# A helical minibinder against a Nudix hydrolase domain

The target is a Nudix hydrolase domain-containing protein from Betaproteobacteria: MKKIPISIQVIIFCDDKNILLLQRKDNPNYWQSVTGSIEKDESPKECAGREVFEETGLIVNDYNFYSLNQRNQYQIYPEWKHRYDENVSTNIEHLFALQLPKKEHIIINPQEHVEYIWTDLEDAIKKVFSWTNRNALINFKKFYE

The starting binder is a 63-residue miniprotein: MTATEYLFAQMTPQEQRQFIRLEKRFARLAEEALSGSPKAIRELERTGDRIDRLKFKVYRRVQ

Modelled complex:
Amino acid sequence: MKKIPISIQVIIFCDDKNILLLQRKDNPNYWQSVTGSIEKDESPKECAGREVFEETGLIVNDYNFYSLNQRNQYQIYPEWKHRYDENVSTNIEHLFALQLPKKEHIIINPQEHVEYIWTDLEDAIKKVFSWTNRNALINFKKFYE
Amino acid sequence: MTATEYLFAQMTPQEQRQFIRLEKRFARLAEEALSGSPKAIRELERTGDRIDRLKFKVYRRVQ
Repeated sequence: MKKIPISIQVIIFCDDKNILLLQRKDNPNYWQSVTGSIEKDESPKECAGREVFEETGLIVNDYNFYSLNQRNQYQIYPEWKHRYDENVSTNIEHLFALQLPKKEHIIINPQEHVEYIWTDLEDAIKKVFSWTNRNALINFKKFYE
Repeated sequence: MTATEYLFAQMTPQEQRQFIRLEKRFARLAEEALSGSPKAIRELERTGDRIDRLKFKVYRRVQ
């Protein structure tokens, strides 16, 4: 089944401004926020809630979960184009935030990630791999610092 | 050490110079894009894609 070129990113943070990062299984030096592609008949917000649960065990409706009203567009790498329909060249990523009152225990999905950390925003910006994750965190910094 | 710092160390001198130029450009464009300028946003996206493409190229090489 071909992937839908719409995805989400969720910045998960605590009231003390710590950011959750997940360590990728397939690229162990790479840290990231929750991300994933939409499934058929799924809205971006529904996808964001599902991916948060799948990757962290957190249930978004238990917390303050909201759209950042931002999106990133990026080019799909040639080696991954086969996963999409032939006419697809870009992906649109919708940005969300999940605000927790305190650091929670995370139940990682070992099929996707091997570890998690809570870290400050400046460290998170330095650690995340993709420019879209980094830009989302940079924009988040200017809004809340 | 971050993944980006590791990959930078694995870059050729030419790749390192390109990475530094792209990073400086990205930082400037990120500031301009906050004002909502469609032109700055498009340039930021292009610059970001070039950065990540370079990082991924280096990553594949050292695997």

The target's site combines a strand carrying Q73 to Q75, the stretch from Y77 to E79, a patch around N27, N29 and Y30, and a run from K127 through F129 and W131 to R134 and beyond. All three binder helices reach this surface, with helix 3 lying across its middle.

All structures and binding effects here are computed, and none has been tested experimentally. Each mutant is compared with the parent, meaning the best design up to that point.

## The target's R134, W131 and N27 surfaces

E23→M replaces a glutamate on binder helix 2 that forms a salt bridge with target R134. The mutant's predicted affinity comes out far behind the parent's. No reliable bound arrangement emerges. Methionine has similar reach but no charge, so losing the ion pair is the likely cause.

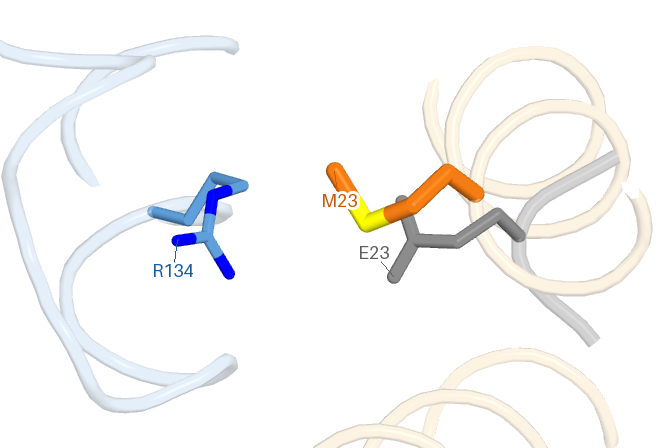
E23→M beside target R134, with the old side chain in gray, the new one in orange and target residues in blue. Each close-up shows one of several predicted models, with close polar atoms joined by dashes; only those that persist from model to model count as bonds in the text.

E45→Q changes a helix 3 residue that rests against target Q73 and W131. The modelled complex is about as tight as the parent's. Glutamine keeps both contacts, and binder F26 now also meets target N135. The charge at 45 seems dispensable when shape is preserved. The starting design remains the parent.

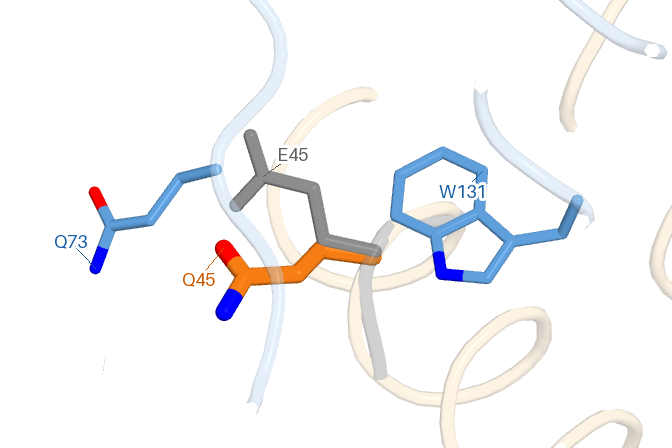
E45→Q with target Q73 and W131.

L7→W + Y59→T alters helices 1 and 3. Binder L7 lies against target F129, while binder Y59 hydrogen-bonds to target N27 and contacts Y30. The bottom line is poorer predicted binding. Tryptophan keeps F129 and adds target N29, but threonine only grazes N27 and F129. Nearby, binder Y6 gains N29, binder A3 loses it, and binder T2 leaves target K127. Either the lost hydrogen bond or a shift of helix 1 could be responsible.

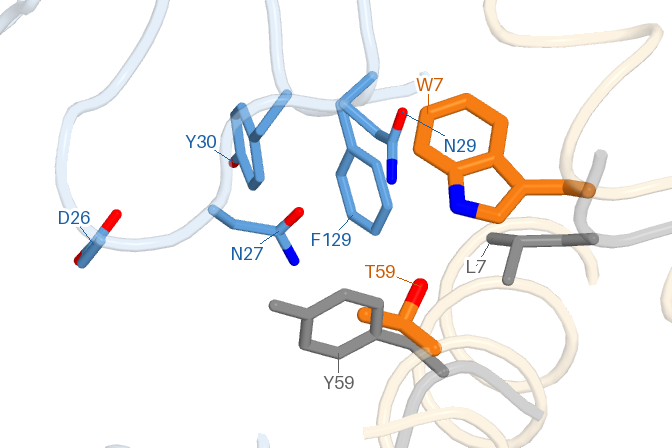
L7→W + Y59→T with target N27, N29, Y30 and F129.

F26→M changes a helix 2 ring that sits against target W131 and R134. Scoring suggests much poorer binding. The model cannot place the mutant with confidence. A flat, rigid ring probably fits against tryptophan and arginine in a way that flexible methionine cannot reproduce.

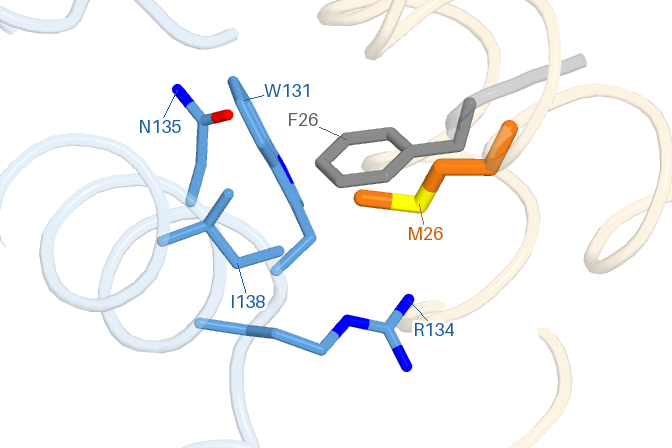
F26→M with target W131, R134, N135 and I138.

## The target's Q73 strand, E79 and F129

E45→Q + R60→H combines the glutamine beside target Q73 and W131 with a change near the end of helix 3, where binder R60 forms a salt bridge with target E79. Predicted affinity comes out ahead, and this mutant becomes the parent. Binder Q45 keeps its neighbors, H60 hydrogen-bonds to E79, and binder D52 settles against target Y77. Since E45→Q alone is neutral, the gain points to histidine or to the pairing. A shorter, less mobile partner for E79 may let the helix sit more snugly.

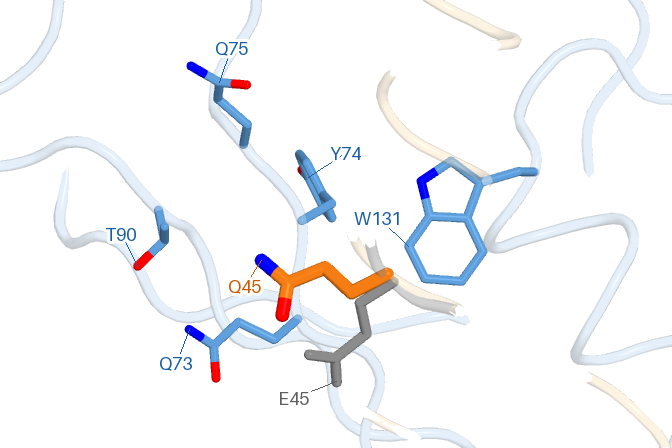
E45→Q with target Q73, Y74, Q75 and W131.

A3→V + G48→Y enlarges two small binder residues. A3 on helix 1 touches target N29 and F129, and G48 on helix 3 just brushes target W131. The complex is predicted to be far looser than the parent's. It has no dependable docking geometry. Crowding is plausible, especially with a ring replacing glycine, but neither mutation is tested alone.

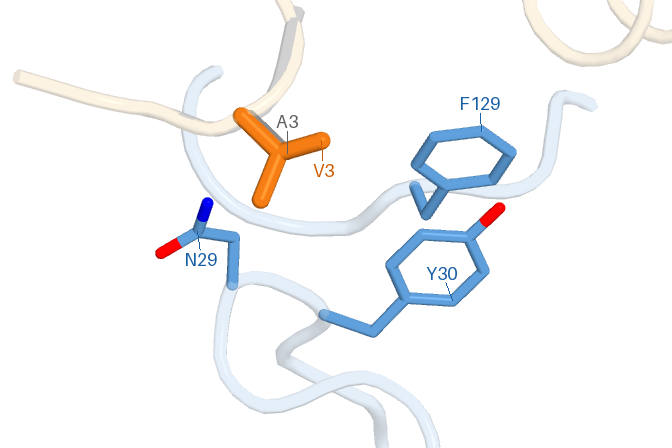
A3→V, laid onto the parent's pose, with target N29, Y30 and F129.

Q45→F puts an aromatic ring where glutamine meets target Q73 and W131. The computed result is poorer binding. Phenylalanine keeps both neighbors and reaches target N72, and binder H60 presses closer to target E79, but binder L34 loses target N139. This partly polar spot may suit glutamine or glutamate better than a bulky hydrophobe, even one with wider reach.

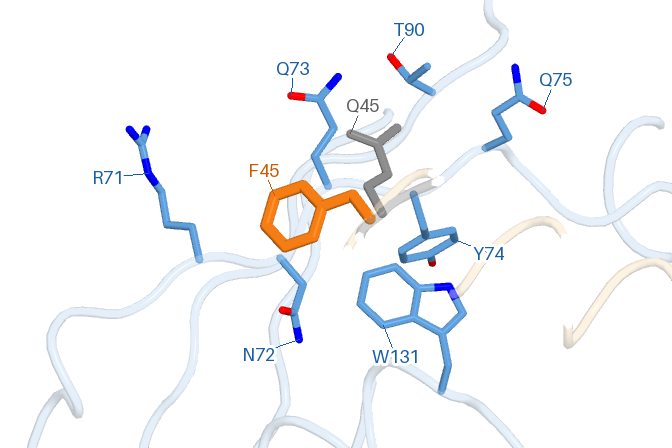
Q45→F with target N72, Q73, Y74, Q75 and W131.

K55→Y replaces a helix 3 lysine that lies along target F129 and hydrogen-bonds to its backbone. The calculation suggests much poorer binding. No convincing complex forms in the model. Lysine offers a slim hydrocarbon stem with an amine at the tip, and tyrosine probably cannot put its hydroxyl in the same place.

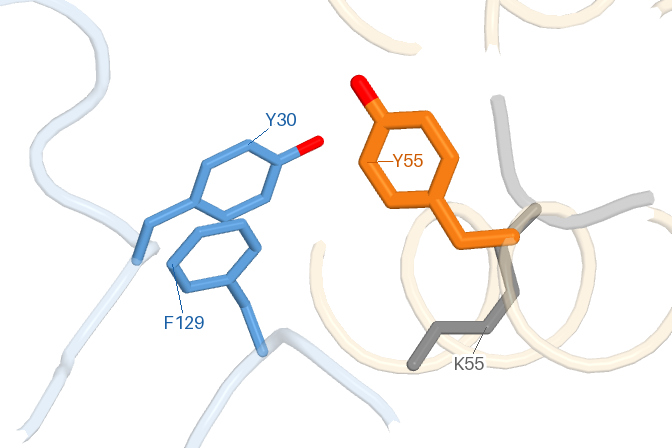
K55→Y with target Y30 and F129.

Q45→N shortens the side chain beside target Q73 and W131 by one carbon. Its modelled affinity falls far behind the parent's. Asparagine still touches W131 but trades its snug contact with Q73 for a hydrogen bond to that residue's backbone. The contacts hardly explain so large a drop, though the length shared by glutamate and glutamine may matter.

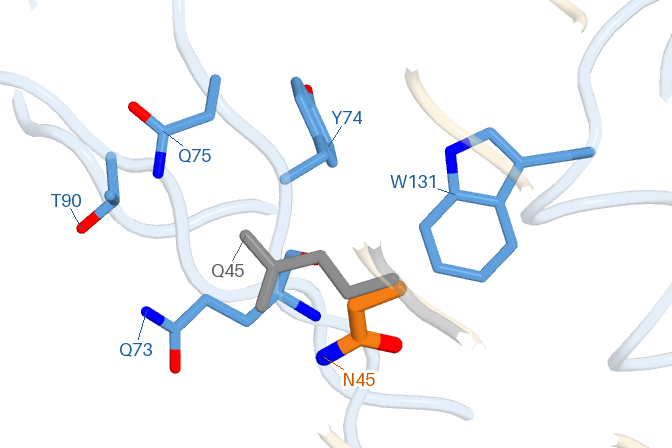
Q45→N with target Q73, Y74, Q75 and W131.

## Along the target's P78, F129 and W131

R53→G removes a helix 3 side chain that only skims target Q75 and P78. The complex is predicted to hold about as tightly as the parent's, which is retained. Glycine makes no lasting contact with the target, so the arginine apparently contributes little.

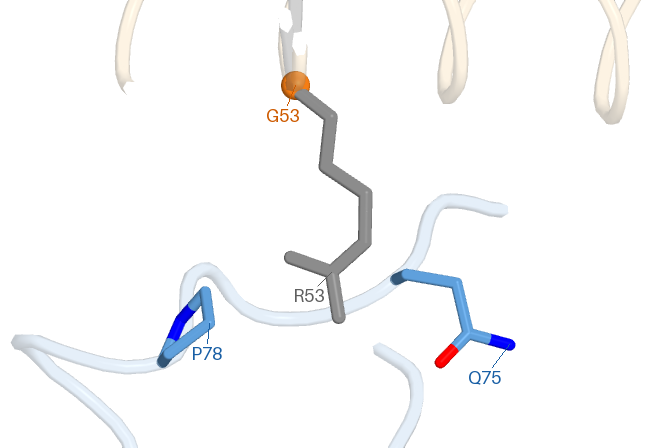
R53→G with target Q75 and P78.

T2→E + K55→F changes the binder's N-terminal threonine, which touches target K127, and the lysine bonded to target F129's backbone. The upshot is far poorer predicted binding. The binder's position becomes uncertain. Phenylalanine cannot donate the lysine's hydrogen bond, which could account for the loss, and the effect of glutamate near K127 stays unknown.

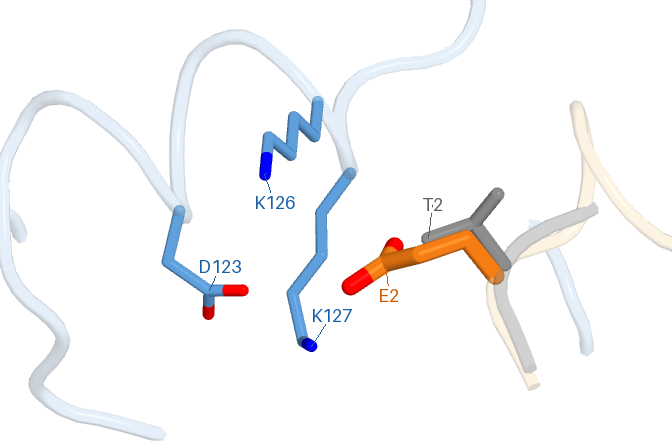
T2→E, laid onto the parent's pose, with target D123, K126 and K127.

D52→E + K55→W alters neighboring turns of helix 3. Binder D52 nestles among target Y77, S130 and W131, hydrogen-bonding to Y77 and the W131 backbone, while binder K55 holds target F129. Scoring points to much poorer binding. No trustworthy pose results. A longer acid might overshoot its partners, but losing the lysine may be enough, so D52→E cannot be judged separately.

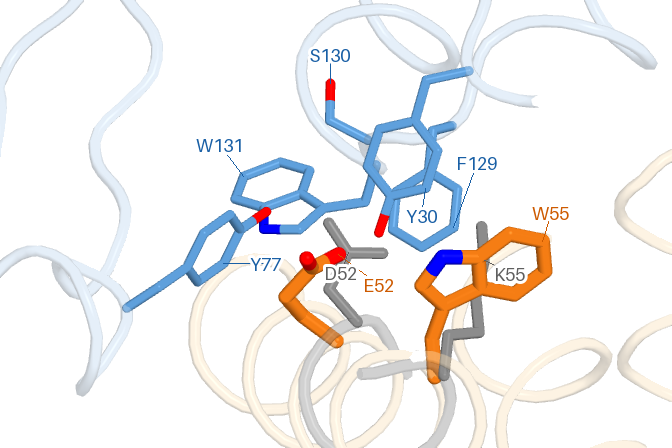
D52→E + K55→W, laid onto the parent's pose, with target Y77, F129, S130 and W131.

L44→H changes a helix 3 leucine in only faint contact with target W131 and N135. Predicted affinity comes out far behind the parent's. Histidine touches them just as lightly, while binder L34 loses target N139 and binder H60 leans on target E79. These shifts explain little. The leucine may support the packing of the binder's own helices, which a polar ring could disturb.

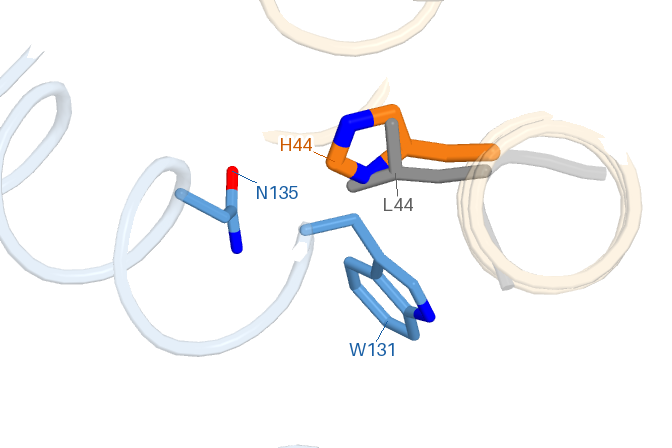
L44→H with target W131 and N135.

R53→F places a ring where arginine skims target Q75 and P78. The modelled complex is tighter than the parent's, and this mutant takes over as parent. Phenylalanine lies against target Q75, Y77 and P78. Binder H60 gains Y77 and binder A3 regains target Y30, although binder D52 gives up its contact and hydrogen bond with Y77. Tyrosine and proline make good partners for an aromatic ring, so phenylalanine probably uses a surface that arginine and glycine leave largely uncovered.

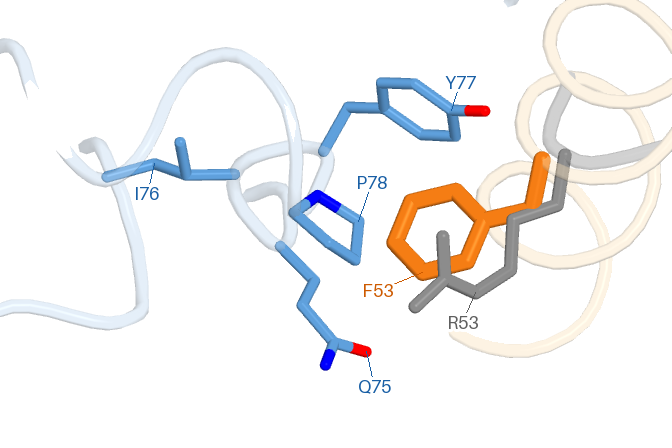
R53→F with target Q75, I76, Y77 and P78.

## The target's aromatic residues and R134

F56→M changes a helix 3 ring that now contacts target Y77 and F129. On balance, predicted binding is essentially unaffected, and the parent stays. Methionine keeps both contacts, though binder H60 loses Y77. This position seems to need hydrophobic bulk more than a ring.

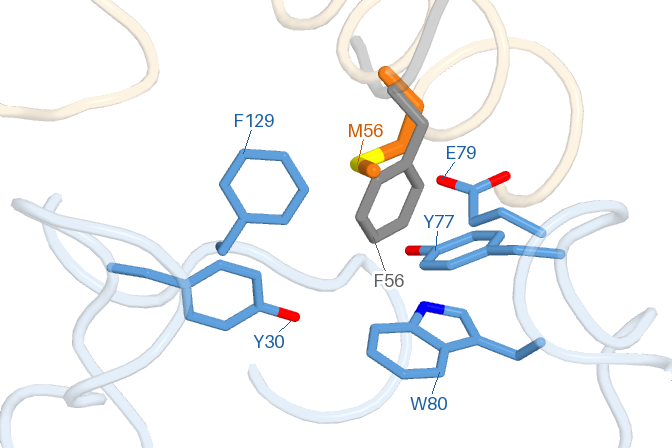
F56→M with target Y77, E79, W80 and F129.

E23→Q swaps the acid paired with target R134 for an amide of nearly the same shape. The model suggests much poorer binding. Glutamine finds no steady partner, and binder Y59 loses its hydrogen bond to target N27 across the interface. Together with the methionine mutant, this argues that the negative charge itself matters.

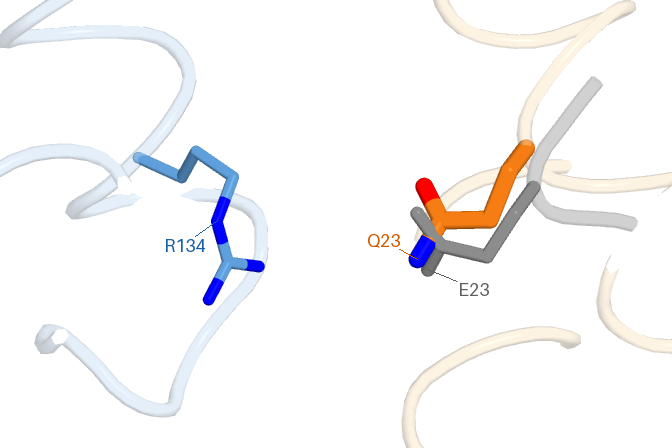
E23→Q with target R134.

K55→L puts a branched hydrophobe in place of the lysine that lies along target F129 and bonds to its backbone. Computed affinity ends far behind the parent's. The model settles on no clear binding mode. Leucine fares as badly as the aromatics, so excess bulk is unlikely to be the whole explanation. Every replacement lacks the long reach and terminal amine.

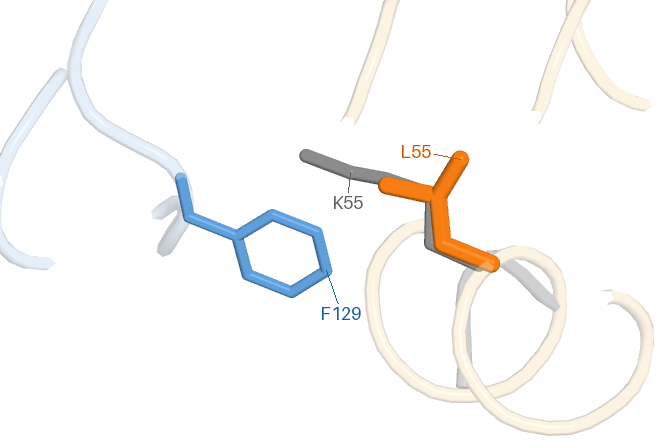
K55→L, laid onto the parent's pose, with target F129.

L44→Y brings a larger ring to the leucine position that brushes target W131 and N135. The complex is expected to be far looser than the parent's. It cannot be docked reliably. As with histidine, a ring may fit poorly here, although leucine's slight contact with the target leaves the cause uncertain.

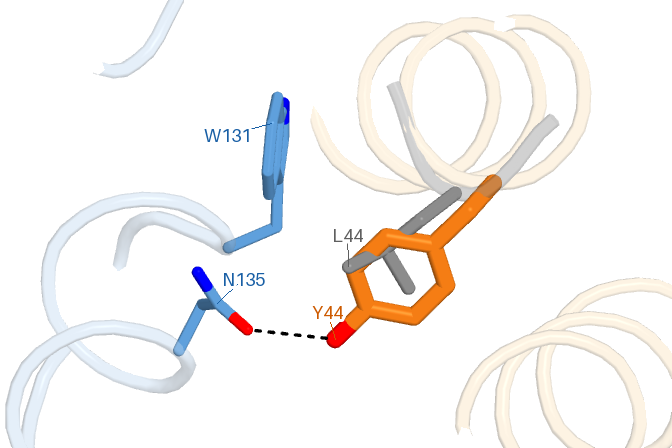
L44→Y with target W131 and N135.

## The interface as a whole

The best design carries E45→Q + R53→F + R60→H. It is predicted to bind far better than the starting design, with a confidently modelled interface.

Its sequence is: MTATEYLFAQMTPQEQRQFIRLEKRFARLAEEALSGSPKAIRELQRTGDRIDFLKFKVYHRVQ

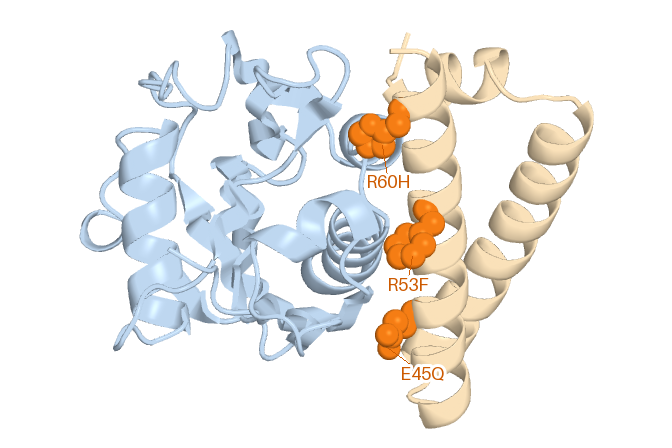
The final complex, with the target in pale blue, the binder in pale orange and the side chains that differ from the start as orange spheres.

The predictions favor a binder that covers the target's Y77, F129 and W131 while anchoring itself with precise polar contacts. Binder position 23 needs a negative charge for target R134, position 26 an aromatic ring against W131 and R134, and position 55 a lysine reaching the F129 backbone. Binder D49 hydrogen-bonds to W131 and the Q75 backbone, D52 to the W131 backbone, and Y59 to N27. These are sensible to keep, although none is changed in isolation.

Along helix 3, the models favor phenylalanine at 53 over target Y77 and P78, and histidine at 60 facing target E79, at least alongside binder Q45. Position 45 suits glutamine or glutamate, and position 56 accepts phenylalanine or methionine.

The predictions argue against neutralizing binder E23, giving up the ring at 26, putting hydrophobic or aromatic residues at 55, using asparagine or phenylalanine at 45, replacing L44 with a ring, and enlarging A3 and G48 together. Light contact alone is a poor guide to where a ring will fit: one improves predicted binding at 53 and sharply weakens it at 44.